# Designing a minibinder for pyridoxamine 5'-phosphate oxidase

The binder covers a surface of pyridoxamine 5'-phosphate oxidase, from a gammaproteobacterium, that runs from the N-terminus and a nearby loop, across strand residues, to a group of helices. It is a helical minibinder of 86 residues. All structures here are computed, and every effect on binding is a prediction that no experiment has checked.

Target sequence: MELFEVSDNLQDPILKAYQWIKEAQDQSVALPHAMNIASLNSDGKPSSRMVLLKRISNEGFVFFTDYEGNKGQEITDFPHVALTFWWAKTNKQIRIEGACSRVSEQENDDYFASRPRGSQISASVSLQSTQIESYESLVQKSQIFEEENSDKEIKRPDRWGGFLVKPDSIEFWIDQSNRLHKRTLYINDGTGWKTSLLSP

Starting binder: NRQQEIEELQKMVMELLEGFVEDGGLNLFALGASPATVRRMRQLADAAMEALQNGDDDAFLQYARQVQQLQEQVERDRRRRRRRRQ

Co-folded model of the target and the binder:
Amino acid sequence: MELFEVSDNLQDPILKAYQWIKEAQDQSVALPHAMNIASLNSDGKPSSRMVLLKRISNEGFVFFTDYEGNKGQEITDFPHVALTFWWAKTNKQIRIEGACSRVSEQENDDYFASRPRGSQISASVSLQSTQIESYESLVQKSQIFEEENSDKEIKRPDRWGGFLVKPDSIEFWIDQSNRLHKRTLYINDGTGWKTSLLSP
Amino acid sequence: NRQQEIEELQKMVMELLEGFVEDGGLNLFALGASPATVRRMRQLADAAMEALQNGDDDAFLQYARQVQQLQEQVERDRRRRRRRRQ
């Protein structure tokens, strides 16, 4: 199974981002598709956490989450995010900024159905970012859910789904071992991608 | 062959580690894995990826095969519990 879905015919700079993720994967980085996502909370302050890239296409970068958790609510209220990939093994970083929107219900259903059963149960039982009485009670809930649904297809919870980050900027950062770090910025103003070099 | 097995087990290990990031291992507990088994799976998965990064394919295979065995044990135990309920 692929760790994330890749569309055919990717174009730069998205193609370059994919190539860097693939390079990290080929060098056995454990989670090459892990990225930090930063969002704006209701107080106007930054909030961030790790998510996993699940699809890359010429439209952008997709991850899945609980729409009603903290990050899901923040993105719904202010739909602009920053993503950061960092790979120490390859000495490379990617910084992405862009608008965020929900993916289709069809893509949500298709992706959920493709997940391992334990992950489907976890997504159905865990209300992300809410207070729990204990981890033991959460585990018990998950096992009861599994038992009650053991012969059935598990339906995707309405609150669980994906966001598409449509990039308006992508910056590639690379450590060059005997020279200055190279920073290459791509900006899309709606008419195409412009590139420039940035001072370290 | 050996290279094919490495690639398949690497993907399995990476998917297991992905689950820990996503839900802290709740996906495994939901299927009936014990806390001790989940801890061993994590330790072995981390060791497998470290071995692979160091080019030690023999150690990688040793650790990754143990992860696979633990996953199979969890599934066998789950099937036994279902048959008793039926």
């Amino acid at each position: 199974m692929e760790l994330f879905e890749v569309s055919d015919n990717l174009q730069d700079p998205i193609l370059k981002a994919y190539q860097w993720i693939k390079e990290a994967q080929d060098q056995s980085v454990a989670l090459p598709h892990a990225m930090n996502i930063a969002s704006l909370n209701s107080d106007g302050k930054p909030s961030s956490r790790m998510v996993l890239l699940k699809r890359i296409s010429n439209e952008g970068f997709v991850f899945f989450t609980d729409y009603e958790g903290n990050k899901g609510q923040e993105i719904t209220d202010f739909p602009h995010v920053a993503l950061t990939f960092w790979w120490a093994k390859t000495n490379k970083q990617i910084r992405i900024e862009g608008a965020c929107s929900r993916v289709s219900e069809q893509e949500n259903d298709d992706y959920f159905a493709s997940r391992p059963r334990g992950s489907q149960i976890s997504a159905s039982v865990s209300l992300q970012s809410t207070q729990i009485e204990s981890y033991e009670s959460l585990v018990q809930k998950s096992q009861i859910f599994e038992e009650e649904n053991s012969d059935k297809e598990i339906k995707r919870p309405d609150r669980w789904g994906g966001f598409l980050v449509k990039p308006d900027s992508i910056e590639f950062w690379i450590d060059q071992s005997n020279r200055l770090h190279k920073r290459t910025l791509y900006i899309n103003d709606g008419t195409g991608w412009k590139t420039s070099l940035l001072s370290p | 062959n050996r290279q094919q097995e490495i690639e398949e087990l690497q993907k399995m290990v990476m998917e297991l580690l992905e689950g820990f990031v996503e839900d802290g291992g709740l996906n495994l507990f939901a299927l009936g894995a014990s806390p001790a088994t989940v801890r061993r799976m994590r330790q072995l998965a981390d060791a497998a990826m470290e071995a692979l990064q160091n080019g030690d394919d023999d150690a990688f295979l040793q650790y990754a095969r143990q992860v696979q065995q633990l996953q199979e044990q969890v599934e066998r135990d789950r099937r036994r519990r279902r048959r008793r309920r039926q």

Each variant is built on and compared with the template, the best design so far.

## Asp23Asn + Gln86Lys

What follows from editing helix 1 and the binder's last residue together? Predicted binding holds steady, and the template stays. Asn23 still rests against the target's Ser122 but lacks the aspartate's hydrogen bond to it. Lys86 forms a salt bridge with the target's Asp151, which glutamine only grazed. The effects may cancel, or both may be small.

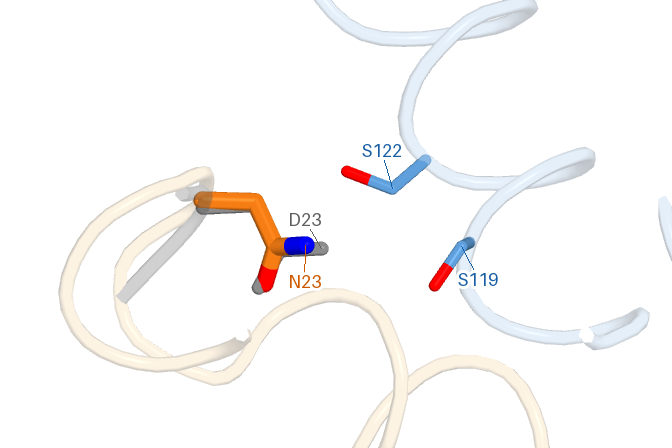
Asp23Asn near the target's Ser119 and Ser122, with the old side chain gray, the new one orange and target residues blue. Here and below, any dashes link polar atoms that lie close in one sampled model; the text counts only contacts that most of the models share.

## Met49Leu + Gln53Ser

How does the binder fare with shorter side chains in helix 3? There is no predicted gain or loss, so neither edit is kept. Leu49 retains methionine's contact with the target's Ala30 but not with Ser28. Ser53 gives up glutamine's packing and hydrogen bond at the target's Ser28, forming a backbone hydrogen bond with its Lys89 instead.

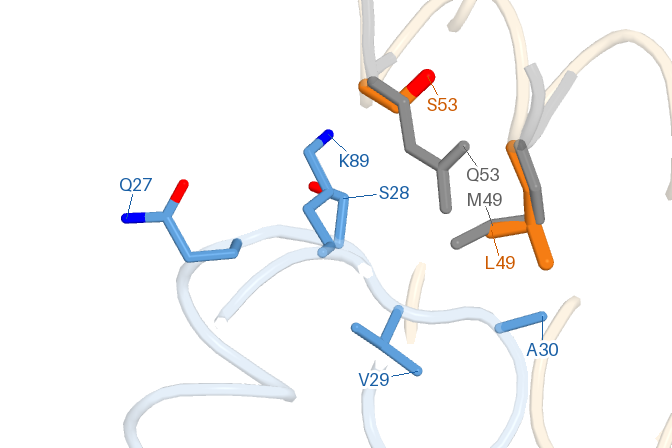
Met49Leu + Gln53Ser beside the target's Ser28, Ala30 and Lys89.

## Glu18Asp + Phe29Tyr

What do conservative swaps in helices 1 and 2 do? They leave predicted binding about level, and the template stands. Asp18 preserves glutamate's contacts with the target's His33, Leu52 and Lys54 and adds a salt bridge to Arg115, while the binder's Glu22 loses Leu52 and Lys54. Tyr29 behaves like phenylalanine, lying against the target's Val139 with a backbone hydrogen bond to Gln143.

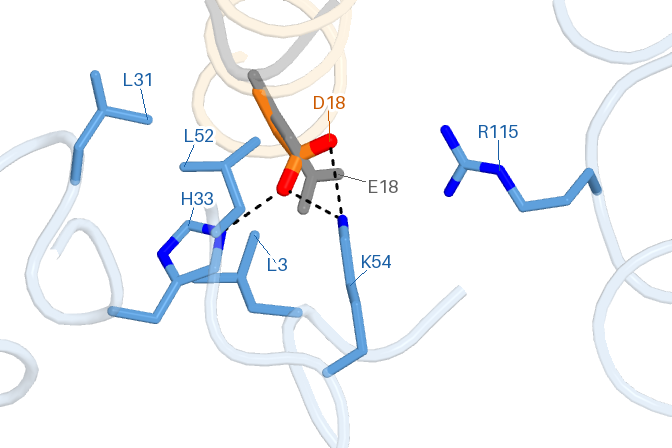
Glu18Asp among the target's His33, Leu52, Lys54 and Arg115.

## Arg85Lys

Does it matter which positive residue sits near the end of helix 4? The prediction hardly moves, and arginine stays. Arg85 packs against the target's Glu147 and forms a salt bridge with it, whereas lysine scarcely reaches it. That pairing appears dispensable, though the binder's Gln10 and Met14 also pick up contact with the target's Met1.

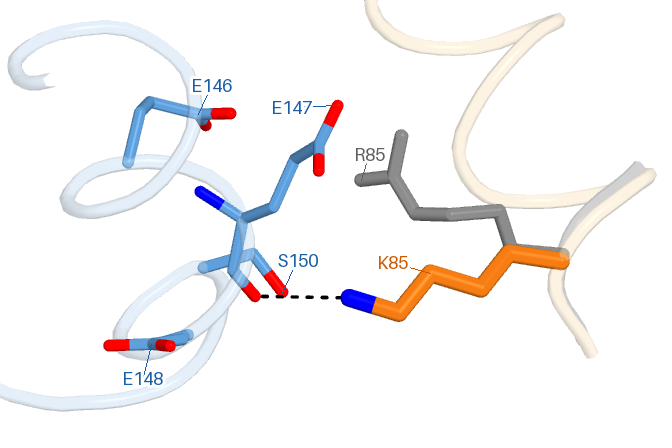
Arg85Lys near the target's Glu146 and Glu147.

## Gln10Tyr

What happens with an aromatic ring in helix 1? The result is a predicted gain, and this variant becomes the template. Glutamine only brushed the target's Gln25 and Ser28, but tyrosine packs against Met1, Leu3 and Gln25. The binder's Met14 shifts from the target's Ala30 to Leu31, which the binder's Leu17 now also meets. The broad ring probably covers surface that glutamine left exposed.

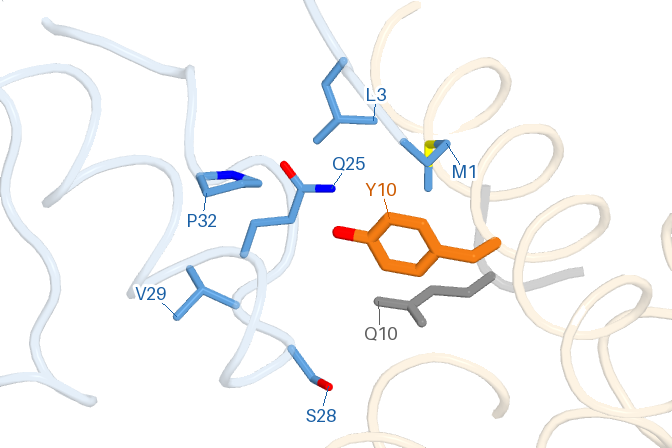
Gln10Tyr with the target's Met1, Leu3, Gln25 and Ser28.

## Met14Gln + Ala30Pro

What comes of a polar residue in helix 1 and a proline in helix 2? This pair brings a predicted loss and is dropped. Gln14 keeps the target's Leu3 and replaces packing on Leu31 with a hydrogen bond to its backbone. Pro30 loses alanine's contacts with the target's Ile121 and Ser142. The binder shifts, and its Glu22 loses salt bridges to Lys54 and Arg115. Proline may distort the helix, but neither edit is tested alone.

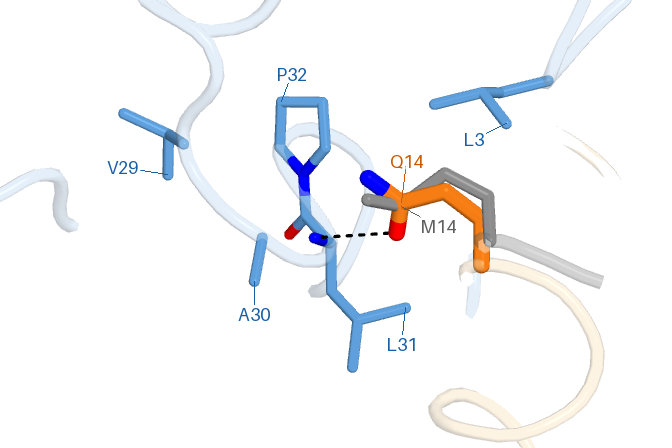
Met14Gln beside the target's Leu3 and Leu31.

## Asn1Ser

Does the binder's first residue make a difference? Predicted binding is essentially unchanged, so the template remains. Neither asparagine nor serine makes lasting contact with the target from this terminal loop.

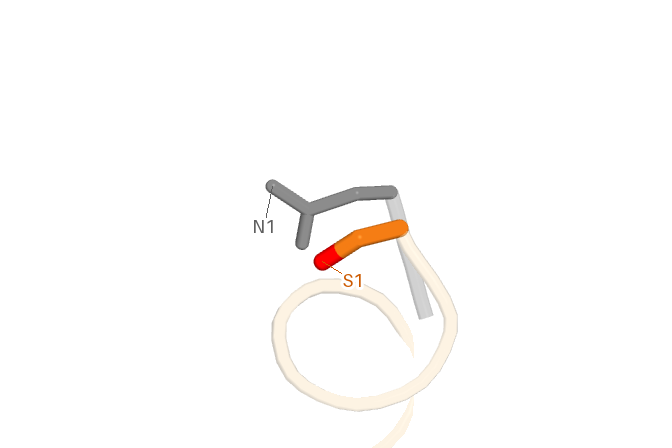
Asn1Ser, with no target residue close enough to draw.

## Phe29His

How does a smaller, more polar ring do in helix 2? It comes out even in the prediction and is not adopted. Histidine keeps the packing on the target's Val139 and the backbone hydrogen bond to Gln143, adding packing and a hydrogen bond with Tyr135. Extra contacts evidently need not improve a design.

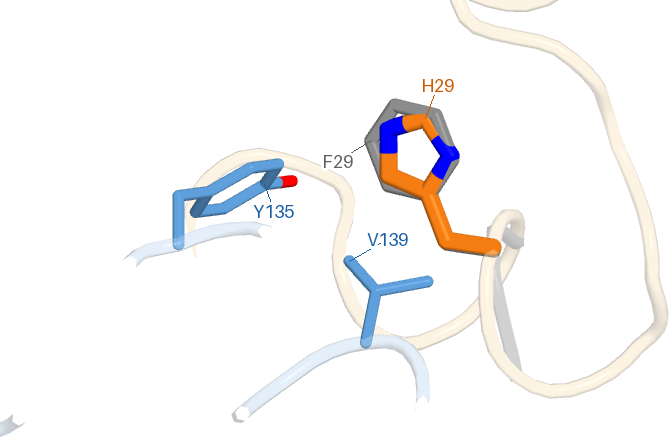
Phe29His next to the target's Tyr135 and Val139.

## Leu26Ser

And a small polar side chain earlier in helix 2? A predicted loss follows, so leucine stays. Leu26 nestles among the target's Ser122, Leu138, Val139 and Ser142, while serine only skims Ser122. The binder's Tyr10 and Asp23 also lose packing. Serine is probably too short and polar to fill this partly hydrophobic site.

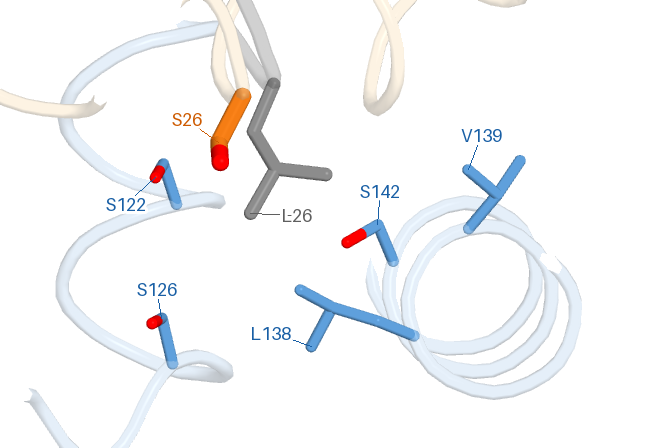
Leu26Ser among the target's Ser122, Leu138, Val139 and Ser142.

## Gly32Ser

What does adding a side chain in the loop after helix 2 do? The predicted loss is large, and the edit is discarded. Glycine lightly touches the target's Gln143; serine lightly touches Val139, with the binder now in a different pose. Such faint contacts do not explain the result. The loop may need a backbone shape that glycine adopts more easily.

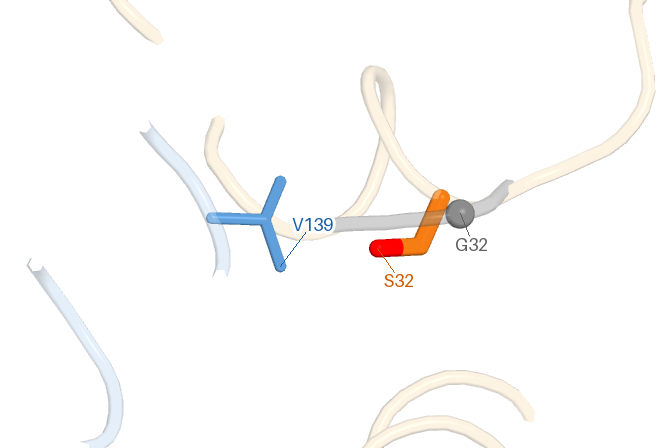
Gly32Ser near the target's Val139, with the old binder laid onto the new pose.

## Leu17Trp

How does a bulkier hydrophobic residue fare in helix 1? It gives a predicted loss, and the template is retained. Tryptophan keeps leucine's contact with the target's Leu31 and adds Ala30. Elsewhere, the binder's Tyr10 leaves Met1, while its Gly24 and Phe29 reach Tyr135. Crowding is possible, but the contacts offer no clear cause.

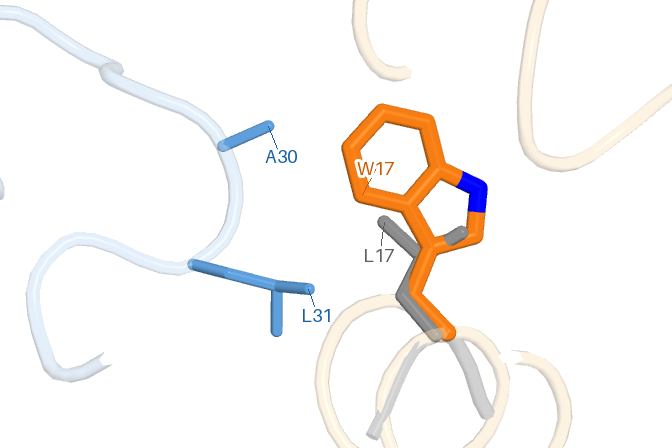
Leu17Trp beside the target's Ala30 and Leu31.

## Met14Asn + Glu18Ala

What about shortening two residues a turn apart in helix 1? Together they yield a predicted gain and become part of the template. Asn14 keeps the target's Leu3 and trades packing on Leu31 for a hydrogen bond to its backbone. Ala18 touches the target's Leu52 but gives up glutamate's links to His33 and Lys54.

The binder's Tyr10 leaves Met1 and Leu3 to pack on Ser28 and Pro32 and hydrogen-bond to the backbone of Val29. Shorter side chains may let the helix settle against this target loop, though neither edit can claim the credit alone.

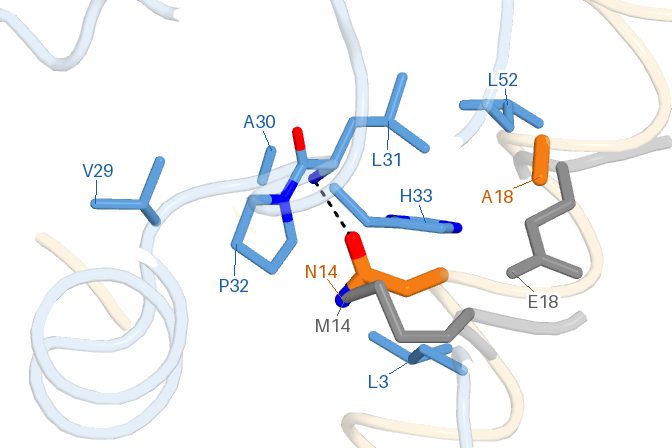
Met14Asn + Glu18Ala with the target's Leu3, Leu31, His33 and Leu52.

## Arg78Tyr

What if an arginine in helix 4 becomes an uncharged ring? No predicted gain or loss emerges, and arginine is kept. Arg78 forms a salt bridge with the target's Glu146 but lies near the like-charged Arg117. Tyrosine packs against and hydrogen-bonds to both. However, the binder's Arg82 now approaches Arg117 and loses its bridge to Asp151, so the repulsion may simply have moved.

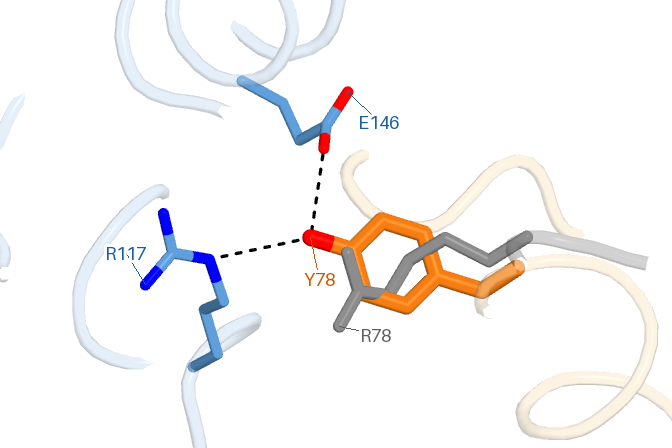
Arg78Tyr with the target's Arg117 and Glu146.

## Ala18Leu

How does a larger nonpolar residue do at this helix 1 position? The outcome is a predicted loss, so alanine remains. Both touch the target's Leu52, but with leucine the binder's Tyr10 moves off Pro32 and back onto Leu3, and its Arg78 loses packing on Glu146. Leucine's branched bulk may unsettle the helix, although its own contacts do not show why.

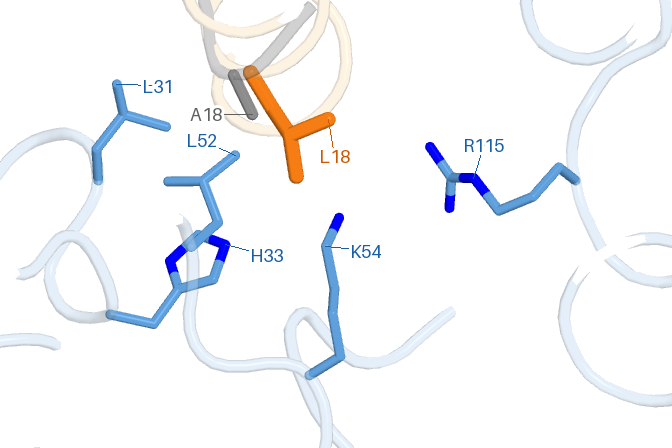
Ala18Leu near the target's His33, Leu52 and Lys54.

## Asn27Ser

Does a smaller polar residue here in helix 2 change anything? Predicted binding is much the same, and the template is unchanged. Both side chains rest against the target's Gly118, suggesting the amide is not essential. The binder's Ala30 also picks up contact with the target's Ser142.

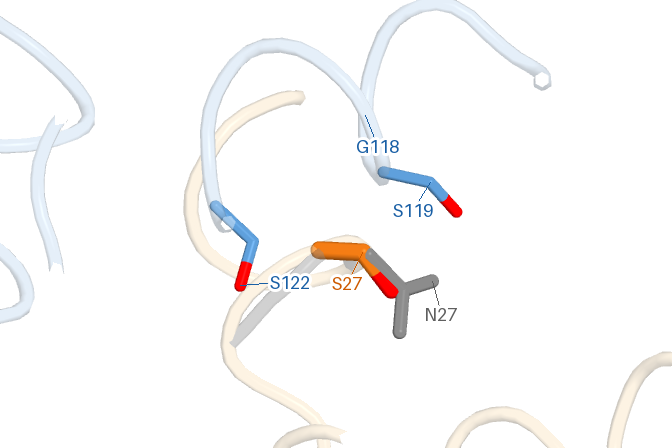
Asn27Ser beside the target's Gly118, Ser119 and Ser122.

## The final design

The best design carries Gln10Tyr + Met14Asn + Glu18Ala. It shows a large predicted gain over the start, and its interface is modeled with confidence.

Final binder: NRQQEIEELYKMVNELLAGFVEDGGLNLFALGASPATVRRMRQLADAAMEALQNGDDDAFLQYARQVQQLQEQVERDRRRRRRRRQ

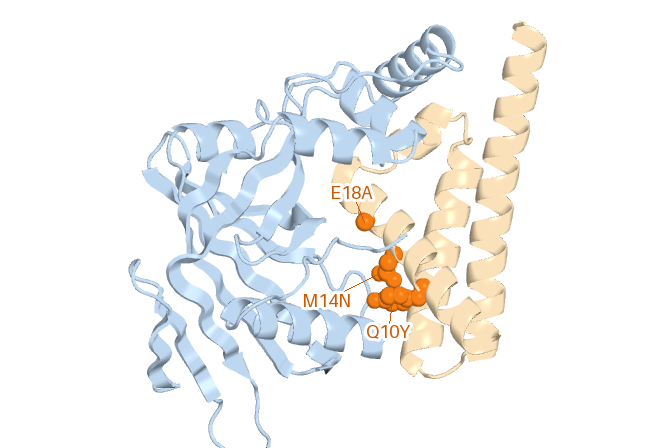
The final complex, with the target pale blue, the binder pale orange and side chains that differ from the start as orange spheres.

## What this target wants from a binder

In helix 1, the predictions favor tyrosine at binder position 10, against the target's Gln25, Ser28 and Pro32. They also favor Asn14 and Ala18 as a pair, with asparagine bonding to the backbone of the target's Leu31 and alanine touching its Leu52. Leucine suits binder position 17 better than tryptophan.

In helix 2, they favor hydrophobic Leu26 against the target's Leu138 and Val139, with glycine at 32 in the following loop. Position 29 accepts several rings, and 27 takes asparagine or serine. The edits tried in helices 3 and 4 make little predicted difference.

The predictions argue against serine at 26 and especially at 32, tryptophan at 17, leucine at 18, and Gln14 combined with Pro30. Overall, they reward a well-fitted side chain more consistently than an added salt bridge or hydrogen bond.